The target was the ribosomal subunit interface protein from Cellvibrionaceae, possibly just one domain of it.

Target sequence: MQINLSGHHVEVTEALRQCVHAKLSKVFSHNPSLSSISVVLNVEPKQQSVEMITQFMGTQVAIRAVAQDLYEAIPSAAKKLEAALKHRKGQVKSHGNTRVSDNITDGLSVAANVSDEEVNNVA

Starting minibinder: SVLEELIRVLREAIRSGDFRPFRRLFRRRLRRAGNPRRFLKRFLRLFYRFVERNPNNEELRRILKELQELEDEIDEEEEAEEEAASQ

Folding the sequences together gives this model.
């Protein structure tokens, strides 16, 4: 498990590291094929955000969460990341059937920078 | 409110160095919470702030680790129940 954590306009405190590690440890546990996740914490005057980028099943998955503070944004980002990975896993399995979960993809796949054509895995 | 009472007892624990009243109160409130997962997550968000403001307090860091482990246990229990119910 490898977490590349950096901060833009924020000092990465031990509390922030502990929060990120606690939330991403579950993501790695549920998705053992992951090797690393890159995390960027950003603080601006009116909002705080977290970006997470990883490689999953041959594609890049990227998500972003925004909140009033990082201790809210980090759990939200981890939840979005796990949902995006779960959706990608279900999409690969169901390539022979294209109607599954169309409503789930609208909000979660917006941040994904993905080439589905590189993954040809029919169940 | 329950969160206000917990915050007040936590501040006293930090001031005095005795966390036993806080630990006892927290366990009781968690057991009696209508939604223990939601209660824990709300409290944790506030608790991280106390850890940040008191970086030299080792007991706060130990409590943080315990709360994170408890959160994981509760989340795993709910996931297992949802899996069983869907079968």
């Amino acid at each position: 498990m490898q977490i590349n954590l950096s901060g833009h306009h924020v000092e990465v405190t031990e509390a922030l590291r502990q929060c990120v590690h606690a939330k991403l440890s579950k993501v790695f546990s549920h998705n053992p094929s992951l090797s690393s996740i890159s995390v960027v914490l950003n603080v601006e005057p009116k909002q705080q955000s977290v970006e997470m980028i990883t490689q999953f099943m041959g594609t890049q998955v990227a998500i972003r969460a925004v909140a009033q503070d990082l201790y809210e944004a980090i759990p939200s980002a981890a939840k979005k990341l796990e949902a995006a990975l779960k959706h990608r896993k279900g999409q690969v399995k169901s390539h022979g059937n294209t109607r599954v979960s169309d409503n789930i993809t609208d909000g979660l796949s917006v941040a994904a920078n993905v080439s589905d054509e590189e993954v040809n895995n029919v169940a | 409110s329950v969160l206000e009472e917990l915050i007040r007892v936590l501040r006293e624990a930090i001031r005095s160095g005795d966390f036993r009243p806080f630990r006892r109160l927290f366990r009781r409130r968690l057991r009696r919470a209508g939604n223990p997962r939601r209660f824990l997550k709300r409290f944790l968000r506030l608790f991280y702030r106390f850890v940040e403001r008191n970086p030299n307090n080792e007991e706060l860091r130990r409590i943080l680790k315990e709360l994170q482990e408890l959160e994981d246990e509760i989340d795993e229990e709910e996931e297992a129940e949802e899996e069983a119910a869907s079968q």

All structures and binding outcomes here were predicted by modelling, and none was measured.

Round 1 tried Y48W/D72Q/D75Q. The binder's Tyr48 lay against target Cys19 and Tyr71, while its Asp72 touched target Lys26 and its Asp75 formed a salt bridge with that lysine. The result was predicted to be a far looser binder than the starting design, which remained the incumbent. No reliable binding arrangement emerged. The larger tryptophan may have fitted poorly, or removing two acids near Lys26 may have hurt.

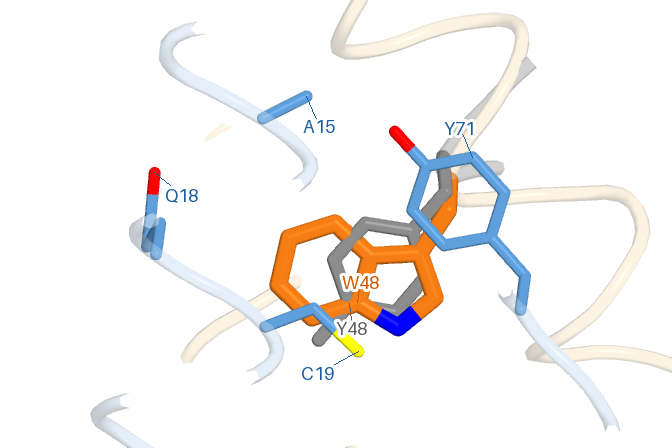
Y48W near target Cys19 and Tyr71, with the old side chain gray, the new one orange and target residues blue. Dashes in these pictures mark polar contacts in a single prediction; the text counts only contacts that most of the models share.

In round 2, E52Q/E71S/E79R replaced three binder glutamates. Glu52 hydrogen-bonded to target Tyr71, Glu71 paired with target Lys23, and Glu79 grazed target Lys26 and His30. This variant was predicted to bind far more loosely and was dropped. The model could not place it with confidence. Losing acids and adding an arginine plausibly suited the target's lysines badly.

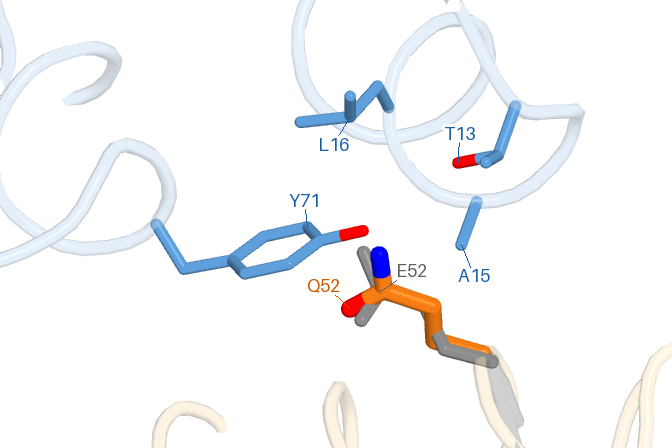
E52Q, laid onto the earlier design's pose, near target Thr13, Ala15 and Tyr71.

Round 3 tested D75E alone, lengthening the binder acid that paired with target Lys26. It left predicted binding about equal, so the incumbent stayed. Glutamate made the same salt bridge, suggesting that either length could reach the flexible lysine.

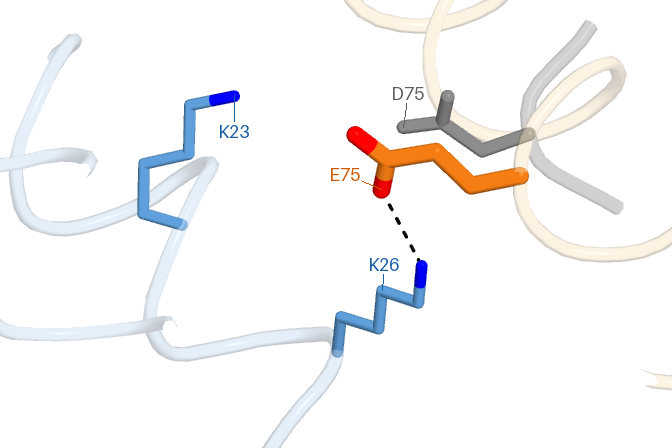
D75E with target Lys23 and Lys26.

Round 4 shortened two binder acids with E52D/E76D. Glu52 had its hydrogen bond to target Tyr71, and Glu76 had no lasting contact. The result was a tighter predicted binder and became the incumbent. Asp52 touched and hydrogen-bonded to both Thr13 and Tyr71 of the target, while Asp76 gained a salt bridge to target Lys26. The shorter side chains seemed to position their carboxylates better, though either mutation could have supplied the gain.

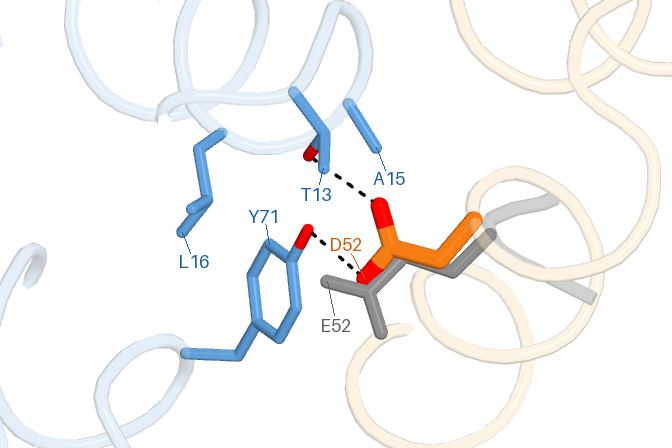
E52D near target Thr13, Ala15 and Tyr71.

Round 5 made Q68H in the binder's fourth helix, where the glutamine rested on target Ala22. The model predicted tighter binding, and the mutation was kept. His68 covered both Gln18 and Ala22 of the target, although binder Glu79 lost a salt bridge to target Lys26. A flat ring probably covered this shallow stretch of helix better than a flexible amide.

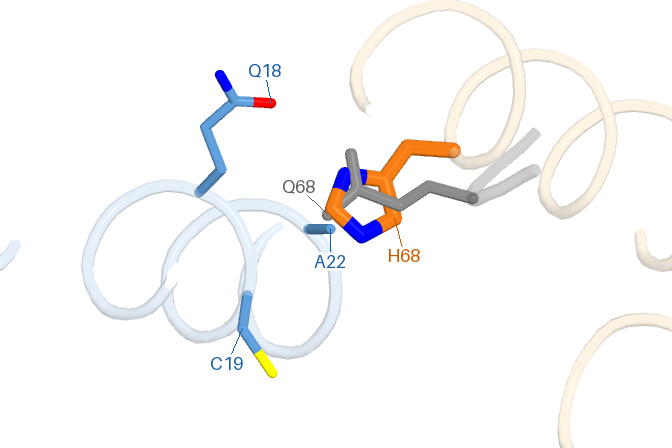
Q68H with target Gln18, Cys19 and Ala22.

Round 6 combined E4R/R49Y. Binder Glu4 was away from the interface, and Arg49 formed a salt bridge with target Asp69. The pair made the binder more potent in the prediction, and both were carried forward. Tyr49 hydrogen-bonded to target Asp69 and leaned against target Tyr71, while Arg4 touched nothing on the target. Binder Arg45 and Glu79 also regained salt bridges to target Asp69 and Lys26, respectively. Tyrosine's combination of ring and hydroxyl was the likelier explanation, but it was not tested alone.

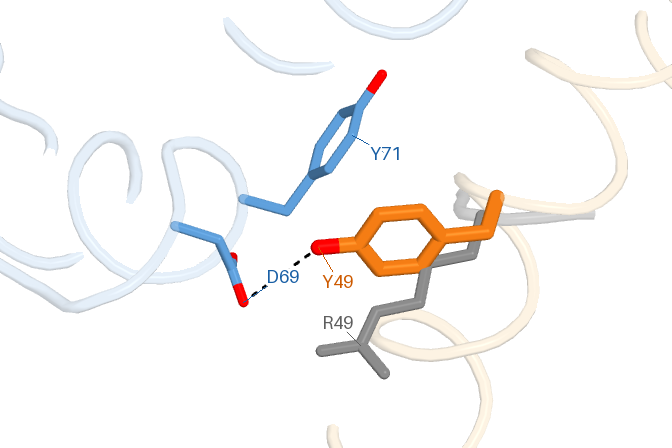
R49Y with target Asp69 and Tyr71.

Round 7 evaluated R61V, at a binder arginine that lay against target Glu14. The resulting design was expected to bind more tightly and took over as incumbent. Val61 touched the same glutamate, so the contacts did not explain the gain. A compact side chain may simply have been easier to accommodate.

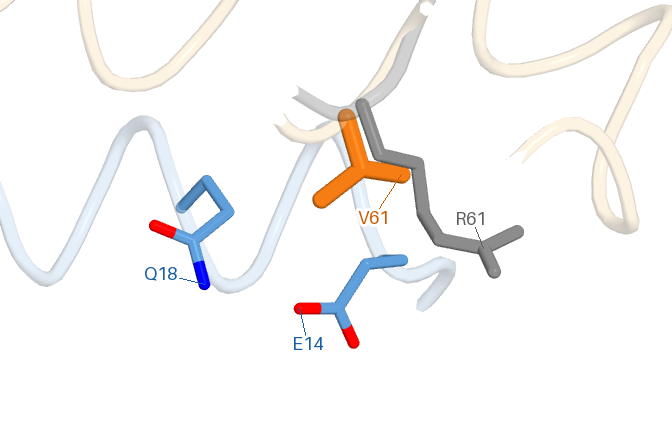
R61V with target Glu14 and Gln18.

Round 8 brought Y49S/D72E/E79Q. Binder Tyr49 engaged target Asp69 and Tyr71, Asp72 skimmed target Lys26, and Glu79 was by then only loosely near target Lys26 and His30. Predicted binding was weaker, and the variant was discarded. Glu72 reached the lysine, but Ser49 and Gln79 made no persistent contacts. Serine was probably too short to do the tyrosine's job, and the lost charge at 79 may have added to the cost.

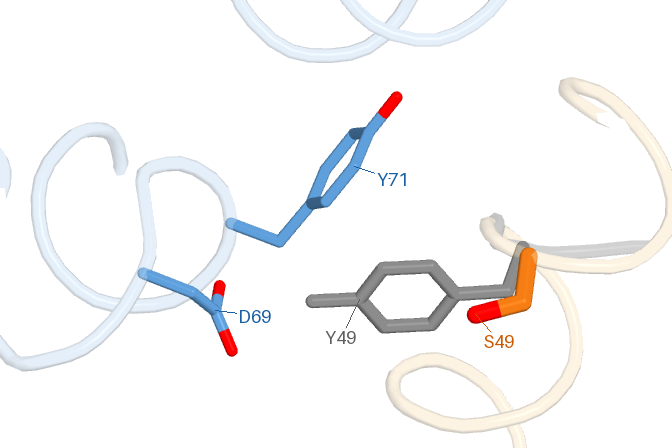
Y49S with target Asp69 and Tyr71.

Round 9 introduced K65M/E71M, where binder Lys65 touched target Gln18 and binder Glu71 paired with target Lys23. This left the binder far less potent in the model, and the incumbent stood. Met65 only brushed target Gln18 and Ala22, and Met71 lost contact. The binder shifted, its Asp72 taking over target Lys23 while its Arg45 and Tyr48 came away from target Tyr71 and Cys19, respectively. The original salt bridge may have helped hold the helices in register.

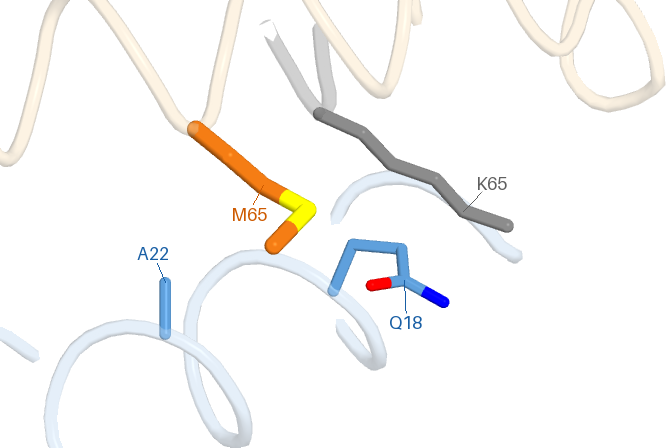
K65M with target Gln18 and Ala22.

Round 10 tried E71M/D72K/E79Q, replacing the binder's partner for target Lys23 and two acids at the fringe of target Lys26. The result was a looser predicted binder and was not kept. Gln79 hydrogen-bonded to target His30, but Met71 and Lys72 found no stable partners, and binder Asp76 lost its bridge to target Lys26. Making this face more positive probably worked against the target's lysines.

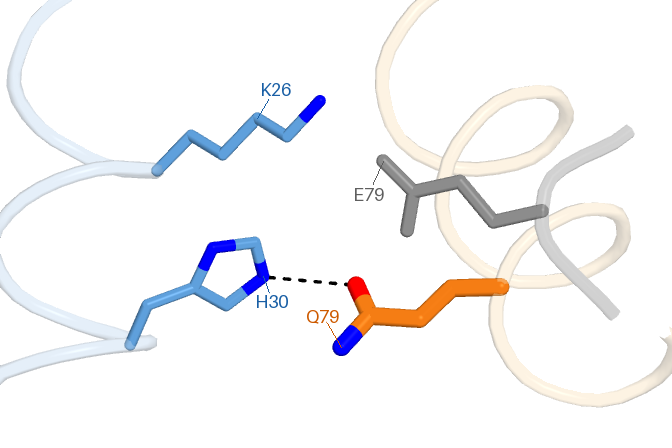
E79Q with target Lys26 and His30.

Round 11 was L46I, at a third-helix binder position with no regular target contact. It was predicted to bind much like the incumbent, which was retained. Isoleucine also stayed out of the interface, consistent with a harmless exchange of similar hydrophobic residues.

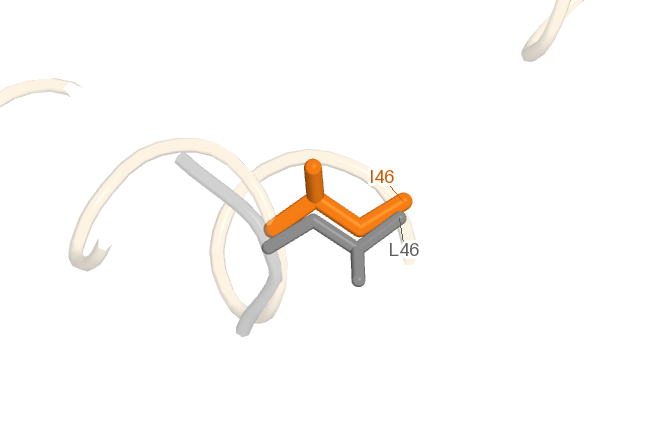
L46I, with no target residue close enough to draw.

Round 12 tested Y49G/V61K/D75E. Binder Tyr49 contacted target Asp69 and Tyr71, Val61 met target Glu14, and Asp75 now only grazed target Lys26. The mutations made the binder far less potent by prediction and were dropped. Gly49 lost both contacts, and binder Lys65 left target Gln18. Lys61 still met target Glu14 and added a backbone-mediated hydrogen bond with target Gln18, while Glu75 bridged to target Lys26. I would suspect the missing tyrosine, along with glycine's tendency to destabilize helices, though a long basic residue at 61 may also have hurt.

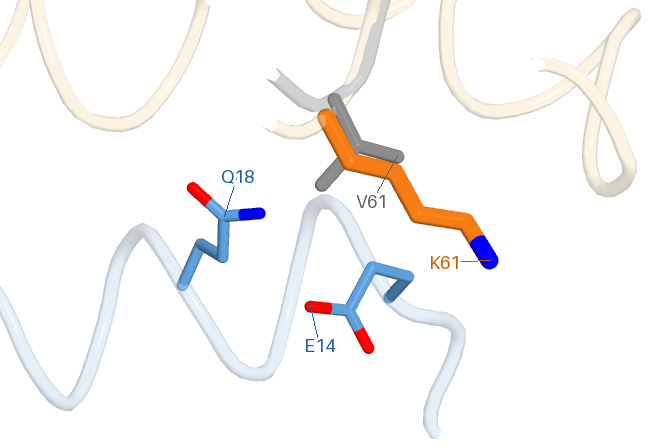
V61K with target Glu14 and Gln18.

Round 13 evaluated L3M/D72F/D75E. Binder Leu3 was outside the interface, and Asp72 and Asp75 made only glancing contact with target Lys26. The result was a tighter binder in the model and became the incumbent. Phe72 lay across target Ser25 and Lys26, with a backbone-mediated hydrogen bond to the latter. Glu75 also rested against that lysine, and Met3 remained clear of the target. Binder Asp52 gained packing against target Tyr71, and binder Glu79 a hydrogen bond to target His30. Since D75E alone had been neutral earlier, phenylalanine covering the lysine's hydrocarbon stem was a plausible, though unisolated, cause.

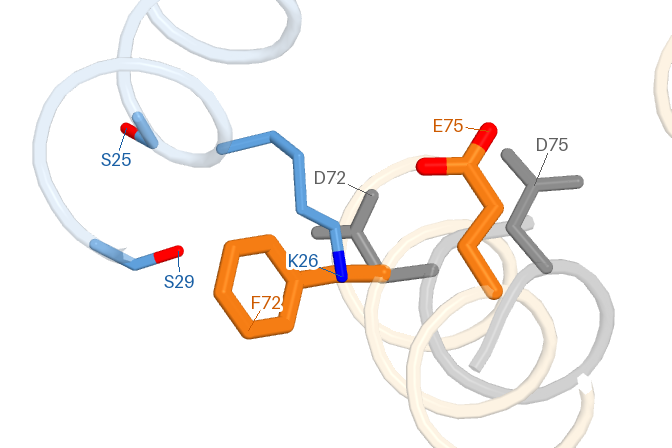
D72F/D75E with target Ser25, Lys26 and Ser29.

Round 14 made E75R/D76Y, where binder Glu75 touched target Lys26 and binder Asp76 salt-bridged to it. The variant was expected to bind more loosely and was set aside. Arg75 put a positive charge beside the lysine, Tyr76 made no lasting contact, and binder Phe72 lost its hydrogen bond and its contact with target Ser25. Trading attraction for repulsion was the likely problem.

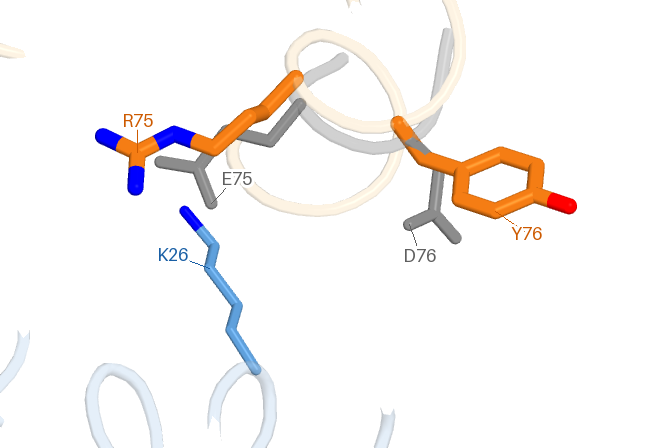
E75R/D76Y with target Lys26.

Round 15 tried F72L, at the binder ring that spanned target Ser25 and Lys26. It left the design about equally potent in the prediction, so phenylalanine stayed. Leu72 kept only the packing against the lysine, suggesting that nonpolar cover there mattered more than the ring or its extra contacts.

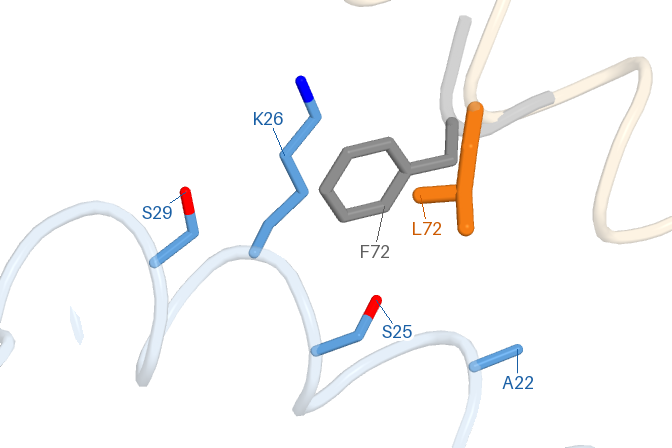
F72L with target Ser25, Lys26 and Ser29.

Round 16 tested R45Q/V61T/E75L, whose original binder residues touched target Glu72, Glu14 and Lys26, respectively. The result was predicted to be about as tight as the incumbent and was not adopted. Gln45 lay against target Tyr71 and hydrogen-bonded to its backbone. Thr61 kept target Glu14 and added a backbone-mediated bond with target Gln18, and Leu75 still touched target Lys26. These positions appeared tolerant, although gains and losses could have cancelled.

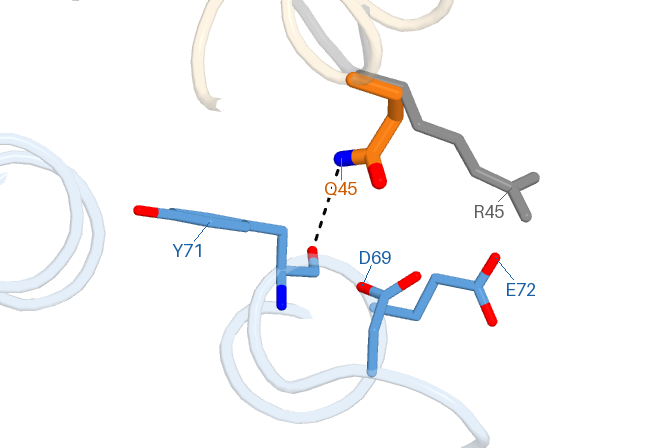
R45Q with target Asp69, Tyr71 and Glu72.

Round 17 made I74L/S86N at two binder positions without consistent target contacts. Predicted binding was essentially unchanged, and the incumbent remained. Neither replacement engaged the target, which probably explained the lack of effect.

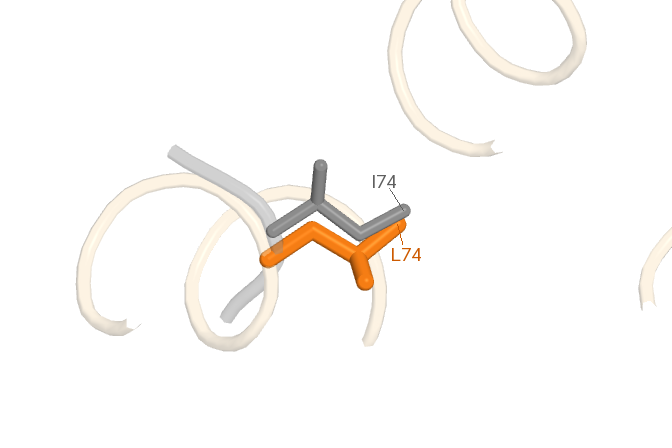
I74L, with no target residue near enough to show.

Round 18 tried K65F, where the binder lysine lay against target Gln18. It left modelled potency about the same and was not kept. Side-chain packing gave way to backbone-mediated hydrogen bonds between target Gln18 and binder positions 61 and 65. The ring apparently found no useful surface to cover.

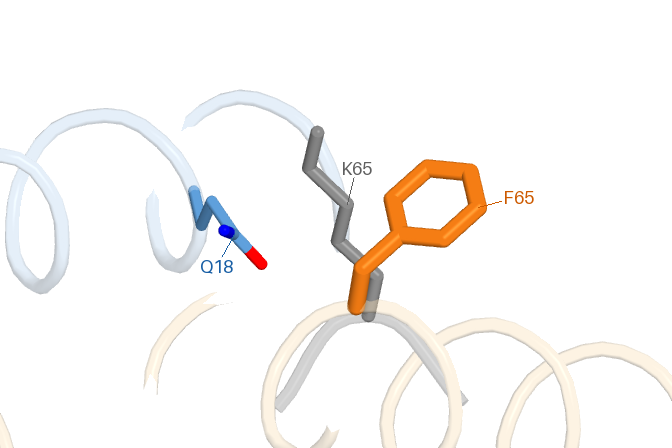
K65F with target Gln18.

The best design overall was the round 13 incumbent, carrying L3M/E4R/R49Y/E52D/R61V/Q68H/D72F/D75E/E76D. It had a confidently modelled interface and was predicted to bind far better than the start.

Final sequence: SVMRELIRVLREAIRSGDFRPFRRLFRRRLRRAGNPRRFLKRFLRLFYYFVDRNPNNEELVRILKELHELEFEIEDEEEAEEEAASQ

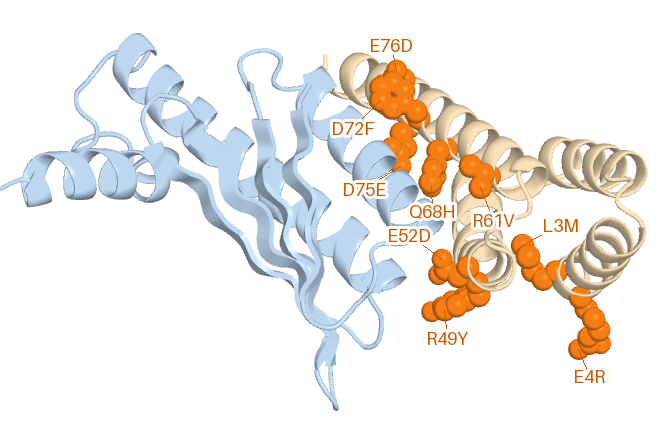
The final complex, with the target pale blue, the binder pale orange and side chains changed from the start as orange spheres.

For this target, the predictions favored a binder that surrounded target Tyr71 from its third helix. Tyr48 also covered target Cys19, Tyr49 hydrogen-bonded to target Asp69, and the short acid Asp52 bonded to target Thr13 and Tyr71. Along the target's helix, they favored compact Val61 by Glu14 and a His68 ring over Gln18 and Ala22, with binder Val51 and Leu64 against target Ala15. Around the target's lysines, they favored Glu71 for Lys23, and Asp76 and Glu79 for Lys26, together with a hydrophobic phenylalanine or leucine at binder position 72. Binder positions 45, 65 and 75 allowed some variation.

The changes to avoid, by these predictions, were shrinking binder Tyr49, removing binder Glu71's charge and placing basic residues near target Lys26. Each appeared only in combination with other mutations, so those warnings rested on recurring patterns.